# Reshaping an antibody Fv against a bacterial DUF7660 domain

The surface this antibody covers on the bacterial DUF7660 domain-containing protein is mostly helical, with loops at its edges. Hydrophobic side chains lie close to acidic ones, and the N-terminal loop runs alongside. Nothing described here was made or assayed; structures and binding effects alike are predictions.

Target sequence: MIPYDKEIKSKADFLTFLTLYNQDLKSCPEEWSNRDLPSFLDALKEWIEDMEQYYINTKQEVPLDISWKVLSDMLMAARVYE

Starting Fv: VH: QVQLVQSGAEVKKPGASVKVSCKASGYNFTFSSISWVRQAPGQGLEWMGVINSKNNSSYAQKLQGRVTMTTDTSTSTAYMELRSLRSDDTAVYYCARKSLIGLDVWGQGTTVTVSS VL: DIQMTQSPSSLSASVGDRVTITCRASEDINILLSWYQQKPGKAPKLLIYAASNLYTGVPSRFSGSGSGTDFTLTISSLQPEDFATYYCQQFYSGNTFGQGTKLEIK

Modelled complex:
């Protein structure tokens, strides 16, 4: 699940992602299930515990390290994951 | 590979309701929202609302009170129900995946005709 | 509500022409604007996001520019397959589409 159509390969790509990500929270707060810091951090932890299955299910290589792409996936999931 | 497939065309009488489905495949439904957009014959696009996988929704003010959007994550399906139909609700109804860059994947559209 | 006004409402042009379509927001929306192309009987397709970024698979003759309130979609050399209606959409506060610009190939 790519947050935009270009693969996030660089710090610059990731900063562009964060700009759009932060604006999404401001414009569409009701779409975020995890809008406070405790719930967001809990969701991030729960995602990281489970995330290998996401990559398997979407026919991607399971990450060994955190790339800019994997970090963006974690952030996108933390908005809604339980 | 990412795909949104909508239910078929509907013909309704004024006062009735319609419920359109939008089945997603090729991505994790849980992490993106679905927007609904309609287009009356010969007219432009009109945003109707958006819903996430946890059933948090936001509707266009014009439609507040007449529209309900829901999702079923077990089937990766979003639904839009429009009640108290009028002839000016005749339109093609689209679902689209809302991402950080806009509406990047669209369903094929569902024609709803409201006539007496 | 933020209103989006497109100009012109319609135009005709010849293959090879440079075409410019504008979109004006009623208030500052930064770069939070996308452009869509819709051919008759088809769903819209995303062309440009964040005012100037080309969506994957969109031909390089399409470009977008602008920020704040004034935005431009440009087709540098019009092709027959570019006959369509074009819409802008803002995401800064709520969601609003422009009324559309119908482009006919002469």
């Amino acid at each position: 699940m790519i947050p935009y159509d270009k693969e996030i390969k660089s710090k610059a790509d990731f900063l562009t992602f964060l700009t759009l990500y932060n604006q999404d929270l401001k414009s569409c707060p009701e779409e975020w299930s995890n809008r406070d810091l405790p719930s967001f951090l809990d969701a991030l932890k729960e995602w990281i515990e489970d995330m290998e299955q996401y990559y398997i299910n979407t026919k991607q290589e399971v990450p060994l390290d955190i790339s800019w792409k994997v970090l963006s996936d974690m952030l996108m999931a933390a908005r809604v994951y339980e | 590979q990412v795909q949104l497939v909508q239910s078929g065309a509907e013909v309704k009488k004024p006062g009735a309701s319609v419920k359109v489905s939008c089945k997603a495949s090729g991505y994790n439904f849980t992490f993106s929202s679905i927007s609904w957009v309609r287009q009356a014959p010969g007219q432009g696009l009109e945003w109707m609302g958006v819903i996430n996988s946890k059933n948090n929704s936001s509707y266009a003010q014009k439609l507040q009170g007449r529209v309900t959007m829901t999702t079923d994550t077990s089937t990766s399906t979003a639904y839009m129900e429009l009640r108290s139909l009028r002839s000016d609700d005749t339109a093609v109804y689209y679902c689209a995946r809302k991402s950080l860059i806009g509406l990047d994947v669209w369903g094929q559209g569902t024609t709803v005709t409201v006539s007496s | 509500d933020i209103q989006m006004t497109q100009s012109p409402s319609s135009l005709s042009a010849s293959v090879g022409d440079r075409v410019t379509i504008t979109c004006r927001a009623s208030e500052d929306i930064n770069i939070l604007l996308s452009w869509y192309q819709q051919k008759p009987g088809k769903a819209p397709k995303l062309l440009i996001y964040a005012a100037s970024n080309l969506y994957t698979g969109v031909p390089s003759r399409f470009s977008g520019s602008g920020s704040g309130t004034d935005f431009t979609l440009t087709i540098s050399s019009l092709q027959p397959e570019d006959f369509a209606t074009y819409y802008c959409q803002q995401f800064y506060s709520g969601n609003t589409f422009g009324q559309g610009t119908k482009l006919e190939i002469k």

HC and LC mark the binder's heavy and light chains, and residues without that prefix belong to the target. Numbering is sequential along each chain. Each mutant is built on and compared with the parent, the best design up to that point.

## HC L100R and LC L32N

Carrying HC L100R and LC L32N, the complex is predicted to be far less stable than the parent's. HC L100, in CDR-H3, lies against target F17, L20, Y21, D24 and M76, while LC L32, in CDR-L1, rests on Q23. The mutant has no reliable pose, so its contacts cannot be read. Putting a charge into a largely hydrophobic patch is a plausible cost, though the asparagine may contribute.

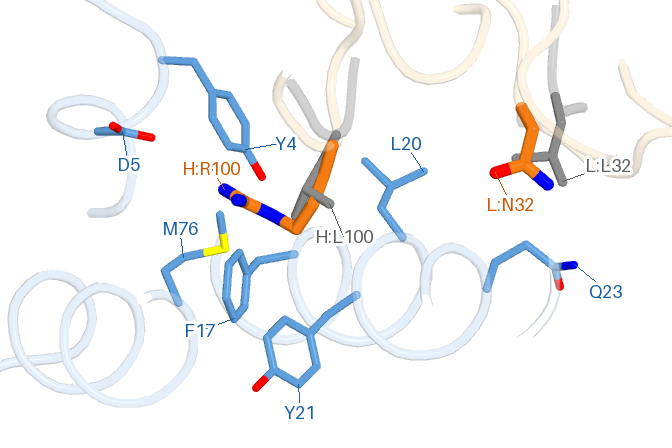
HC L100R and LC L32N near target F17, L20, Y21, Q23 and M76, with old side chains gray, new ones orange and target residues blue. Only one of the repeated predictions is pictured each time, with dashes for its possible hydrogen bonds; a bond that most other predictions lack is treated as absent in the text.

## HC L100F and LC Y49F

HC L100F with LC Y49F produces looser predicted binding than the parent. The phenylalanine at HC 100 keeps the leucine's partners and reaches R79, and HC S99 now meets P3. Framework position LC 49 loses its faint touch on Y4. These contacts do not explain the decline, although a rigid ring may fit less comfortably than leucine.

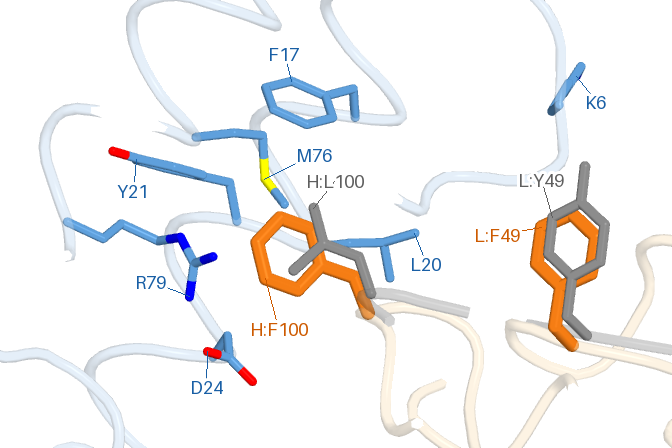
HC L100F and LC Y49F with target K6, F17, L20, Y21, M76 and R79.

## HC I101R and LC S93Y

Together, HC I101R and LC S93Y lower the predicted affinity. The CDR-H3 arginine keeps the isoleucine's contact with Y4 and adds a hydrogen bond to its backbone, while LC 93 stays out of steady contact. Elsewhere, contacts form with M1 and Q23, but CDR-H1 lets go of Y54 and A77, and HC N56 loses its hydrogen bond to target S33. Those losses may outweigh the gains.

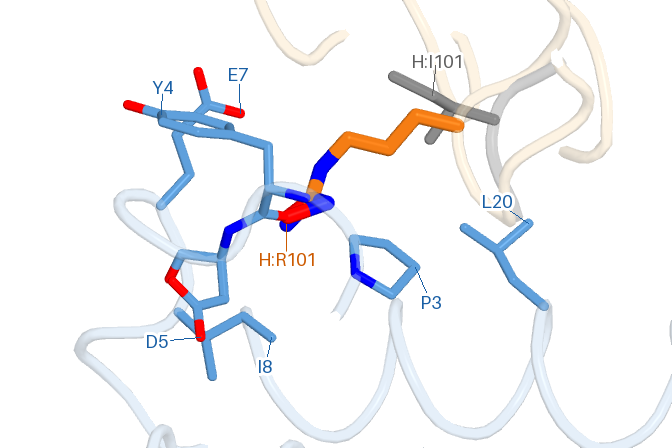
HC I101R beside target P3, Y4 and D5.

## HC N52D and HC S99D

With HC N52D and HC S99D, the modelled complex appears less stable. HC N52, in CDR-H2, lies against E31 and hydrogen-bonds to its backbone; HC S99 has no steady partner. The mutant cannot be placed with confidence. Aspartate lacks asparagine's side-chain donor, and both replacements bring negative charge toward an acidic surface, which probably works against them.

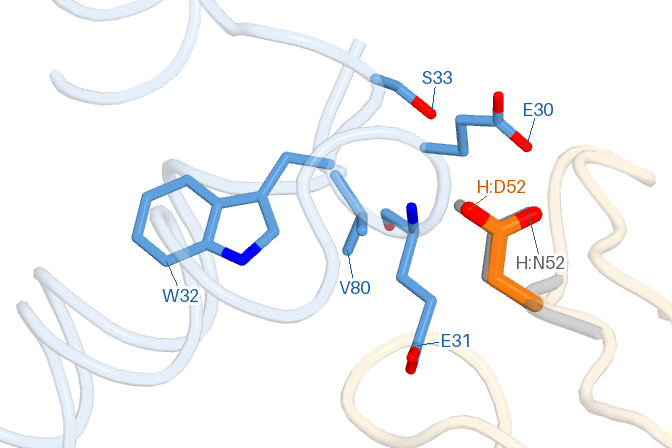
HC N52D, with the mutant laid onto the parent's pose, near target E30, E31, W32 and S33.

## HC S33D and HC S58D

HC S33D and HC S58D give weaker computed binding than the parent. HC S33, in CDR-H1, hydrogen-bonds to E31, and HC S58, in CDR-H2, grazes E30. The pose is again uncertain, but each aspartate would face a glutamate, so repulsion is the likely explanation.

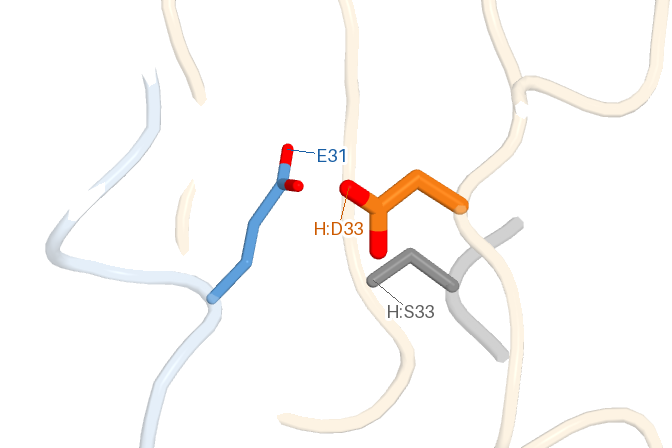
HC S33D beside target E31.

## HC S58K and LC L32F

The effect of HC S58K and LC L32F is to raise the predicted affinity. The lysine lies against E30, which serine only brushed, and its charge should suit that neighborhood, although no salt bridge appears. The phenylalanine extends the leucine's Q23 contact to T19 and L20, covering more of the helix. HC S33 settles against E31, while LC Y92 loses its backbone hydrogen bond to S27. Either replacement could account for the gain, and both enter the new parent.

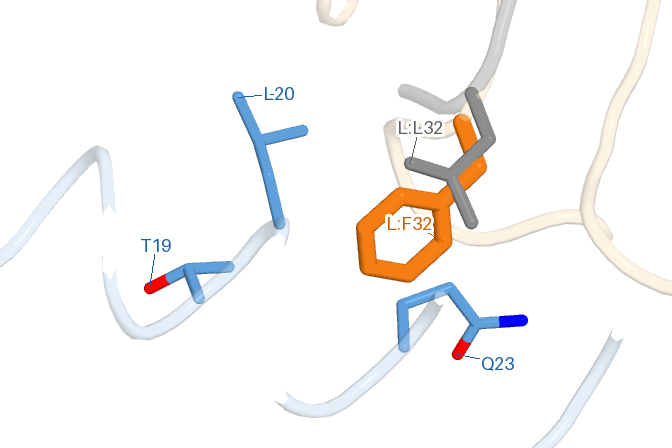
LC L32F with target T19, L20 and Q23.

## HC K98R and HC L100W

Carrying HC K98R and HC L100W, the complex is predicted to be much less stable. In the parent, HC K98 forms salt bridges with D24 and E31, close to the leucine's hydrophobic patch. No trustworthy pose emerges for the mutant. Arginine preserves the charge, so I suspect shape: two bulkier side chains may crowd this part of CDR-H3.

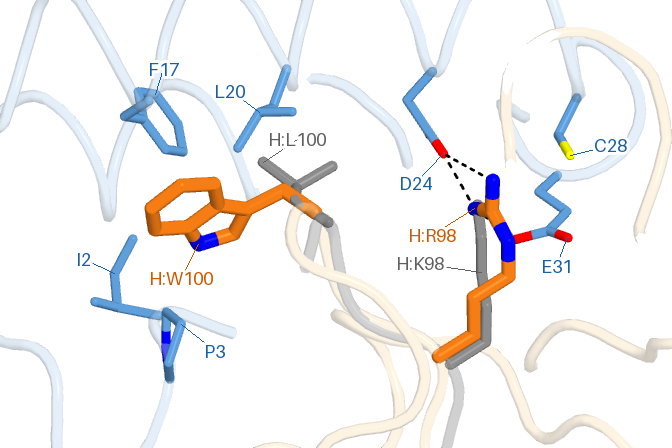
HC L100W and HC K98R near target F17, L20, D24 and E31.

## HC L100F and LC Y92H

HC L100F paired with LC Y92H produces looser modelled binding. The histidine, in CDR-L3, retains the backbone hydrogen bond that tyrosine now makes to Q23. The phenylalanine keeps the leucine's contacts and adds M1 and R79. Nothing here accounts for the loss, but the ring has now fared worse alongside two different replacements.

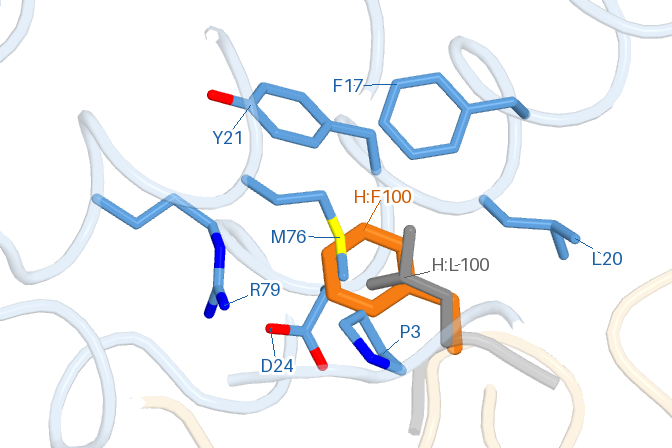
HC L100F among target F17, L20, Y21, D24, M76 and R79.

## HC N28D and LC Y55W

HC N28D and LC Y55W leave the predicted affinity about unchanged. In CDR-H1, the asparagine only skims M1 and Y54, and the aspartate skims Y54 alone. In CDR-L2, tryptophan rests on D5 as tyrosine does, so the larger ring finds no new partner. LC Y92 gains contact with Q23, while HC K54 loses its salt bridge to E82 and HC S33 loosens against E31. The parent stays.

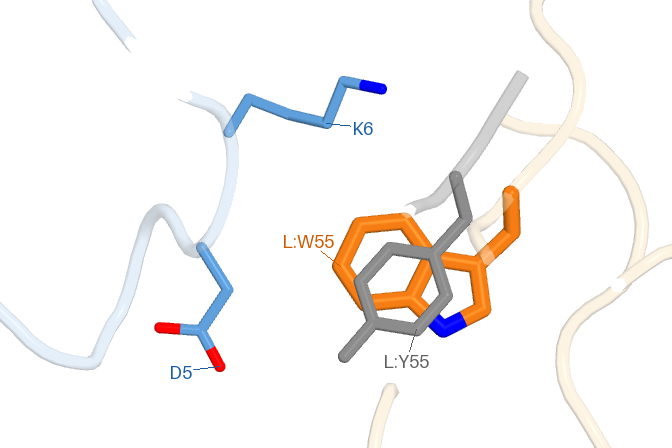
LC Y55W beside target D5 and K6.

## HC R97D and HC K98D

With HC R97D and HC K98D, the computed complex appears less stable. HC 97, previously without a steady partner, now touches P3. At HC 98, however, the salt bridges to D24 and E31 give way to a carboxylate close to E31, and HC S33 and HC N52 no longer nestle against that glutamate. Turning attraction into repulsion is probably the main cost.

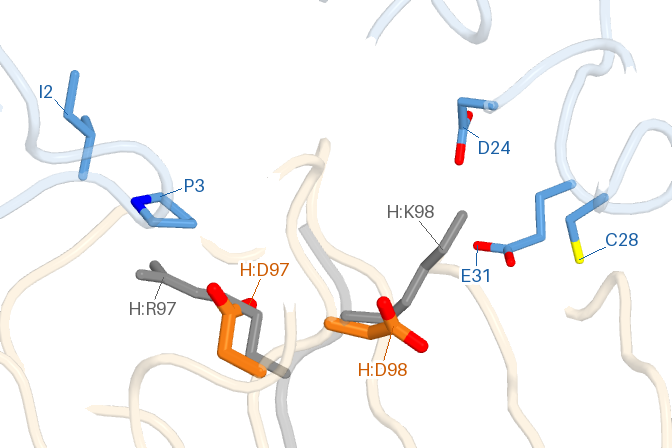
HC K98D and HC R97D with target P3, D24 and E31.

## HC D104H and LC F32S

HC D104H and LC F32S yield looser predicted binding. HC 104, in CDR-H3, has no steady contact in either form. The serine gives up the ring's hold on T19 and L20 and scarcely reaches Q23. New contacts arise at S27, T19 and K6, but HC F31 loses A77 and its backbone hydrogen bond to R79. The result fits a preference for a large hydrophobic group at LC 32, without isolating it.

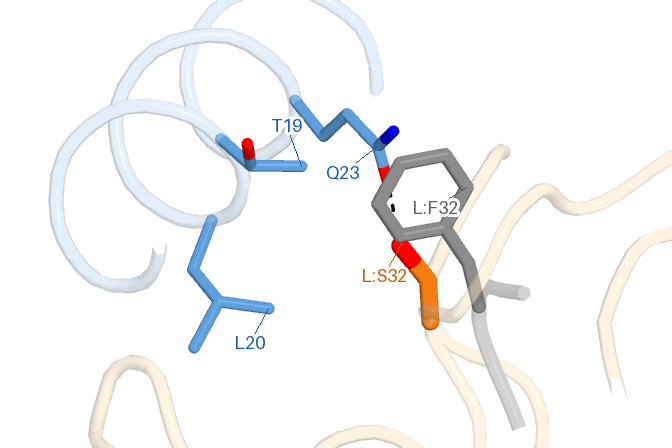
LC F32S facing target T19, L20 and Q23.

## HC S99Y and HC L100Y

The pair HC S99Y and HC L100Y lowers the expected affinity. Tyrosine at HC 99 reaches P3 and M76, where serine had no steady contact. Tyrosine at HC 100 keeps F17, L20 and M76 but loses Y21 and D24. Adjacent rings may keep the loop from seating as it does with leucine.

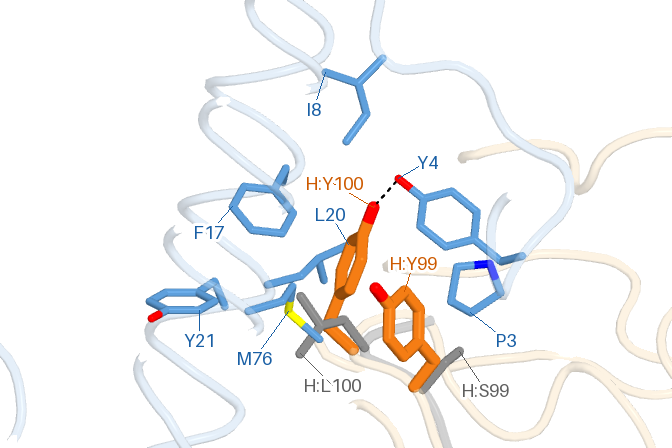
HC L100Y and HC S99Y with target P3, F17, L20, Y21 and M76.

## HC N28A and LC Y55D

Carrying HC N28A and LC Y55D, the complex is predicted to be more stable. Where asparagine only skimmed M1, alanine sits against it and the two backbones form a hydrogen bond. The aspartate trades tyrosine's D5 contact for a salt bridge with K6. HC R97 also pairs with D5, HC S32 meets P3, and HC L100 reaches Y4.

The whole N-terminal loop is better engaged. Compared with the earlier aspartate and tryptophan at these positions, the smaller side chains may let it come closer, though their shares cannot be separated. This mutant becomes the parent.

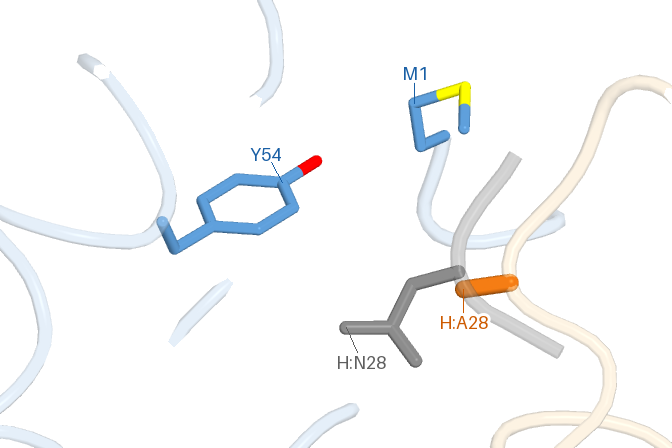
HC N28A with target M1 and Y54.

## HC F31L and HC I34T

HC F31L with HC I34T produces tighter predicted binding. In CDR-H1, leucine keeps the phenylalanine's contacts with I2, W47, A77 and V80 and the backbone hydrogen bond to R79, giving up only Y81. HC 34 has no steady target contact before or after.

HC N56 settles against target S33, HC K58 reaches C28, and the backbone hydrogen bond of LC F91 moves from S27 to Q23, while the HC K54 salt bridge to E82 is lost. A subtle reseating of the Fv could be responsible, but the contacts give no clear answer. Both replacements are carried forward.

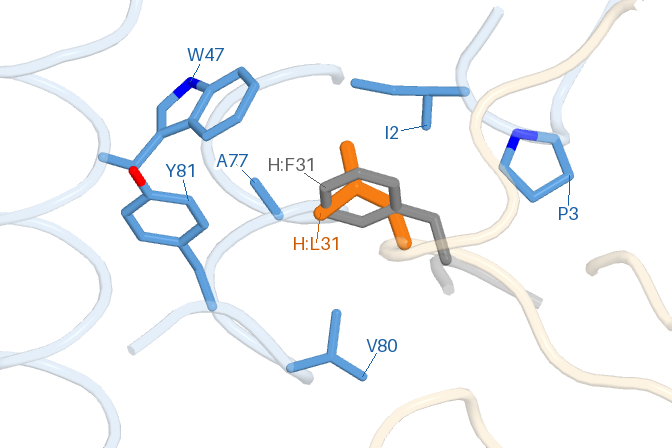
HC F31L among target I2, W47, A77, V80 and Y81.

## HC L100F and LC D55E

HC L100F and LC D55E reduce the modelled affinity. Glutamate preserves the salt bridge to K6, and phenylalanine again adds R79 to the leucine's contacts. HC R97 slips off P3, while contacts are gained at M1 and E31. The contacts offer little explanation, but the recurring decline with HC L100F points toward the ring.

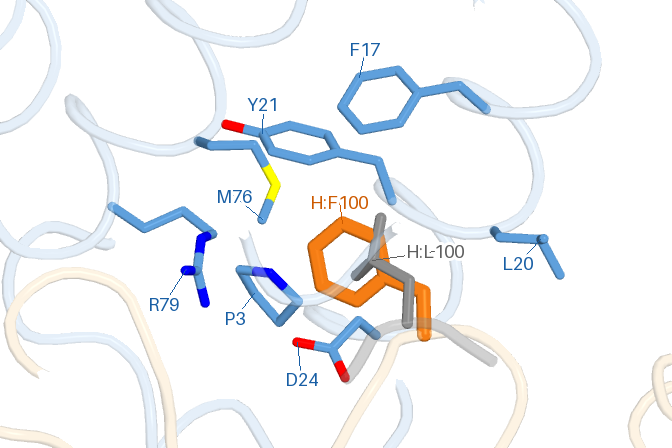
HC L100F with target F17, L20, Y21, D24, M76 and R79.

## HC N56K and HC K58I

With HC N56K and HC K58I, the predicted complex is far less stable. HC N56, in CDR-H2, lies against target S33 and hydrogen-bonds to it; lysine merely brushes E30, E31 and S33. Isoleucine at HC 58 keeps the contacts with C28 and E30 but removes the charge. At S27, LC G94 loses a backbone hydrogen bond and LC F91 regains one. A loosely placed lysine apparently cannot make up for the asparagine's bond and the charge lost at HC 58.

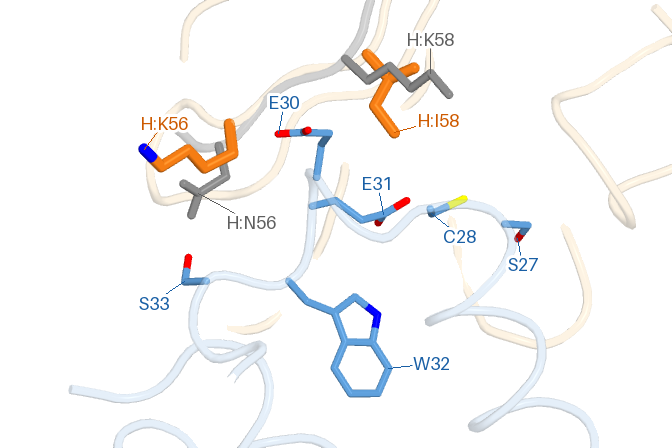
HC K58I and HC N56K near target C28, E30, E31 and S33.

## The resulting Fv

The best design carries HC N28A, F31L, I34T and S58K with LC L32F and Y55D. It is predicted to bind far better than the starting Fv, and its interface is modelled with confidence.

Final sequence: VH: QVQLVQSGAEVKKPGASVKVSCKASGYAFTLSSTSWVRQAPGQGLEWMGVINSKNNSKYAQKLQGRVTMTTDTSTSTAYMELRSLRSDDTAVYYCARKSLIGLDVWGQGTTVTVSS VL: DIQMTQSPSSLSASVGDRVTITCRASEDINIFLSWYQQKPGKAPKLLIYAASNLDTGVPSRFSGSGSGTDFTLTISSLQPEDFATYYCQQFYSGNTFGQGTKLEIK

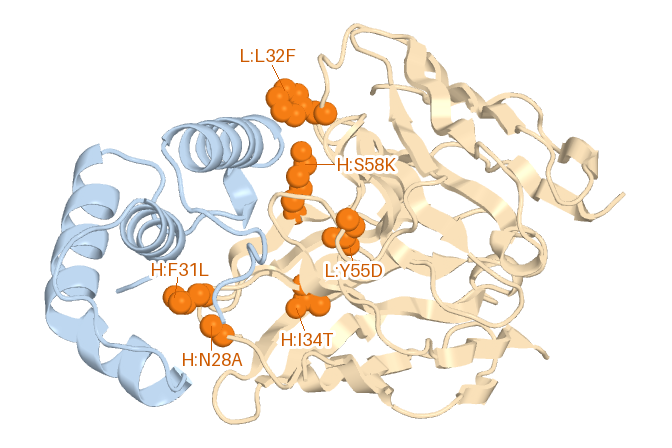
The final complex, with the target pale blue, the binder pale orange and side chains that differ from the start as orange spheres.

## What this target wants

The predictions favor hydrophobic side chains sized to their sites: leucine at HC 100 against F17, L20, Y21 and M76, leucine at HC 31 against I2, W47, A77 and V80, and phenylalanine at LC 32 across T19, L20 and Q23. Every mutant with an aromatic or arginine at HC 100 fares worse, even when it touches more of the target.

Around D24, E30 and E31, they favor lysines at HC 98 and HC 58, supported by short, neutral hydrogen-bonding residues: HC S33 and HC N52 for E31, and HC N56 for target S33. Along the N-terminal loop, they favor alanine at HC 28 beside M1, isoleucine at HC 101 on Y4, arginine at HC 97 for D5, and aspartate at LC 55 for K6.

They argue against carboxylates facing the acidic patch, extra bulk in CDR-H3 and a small polar residue at LC 32. Because every mutant changes two positions, these preferences are inferred from pairs of replacements.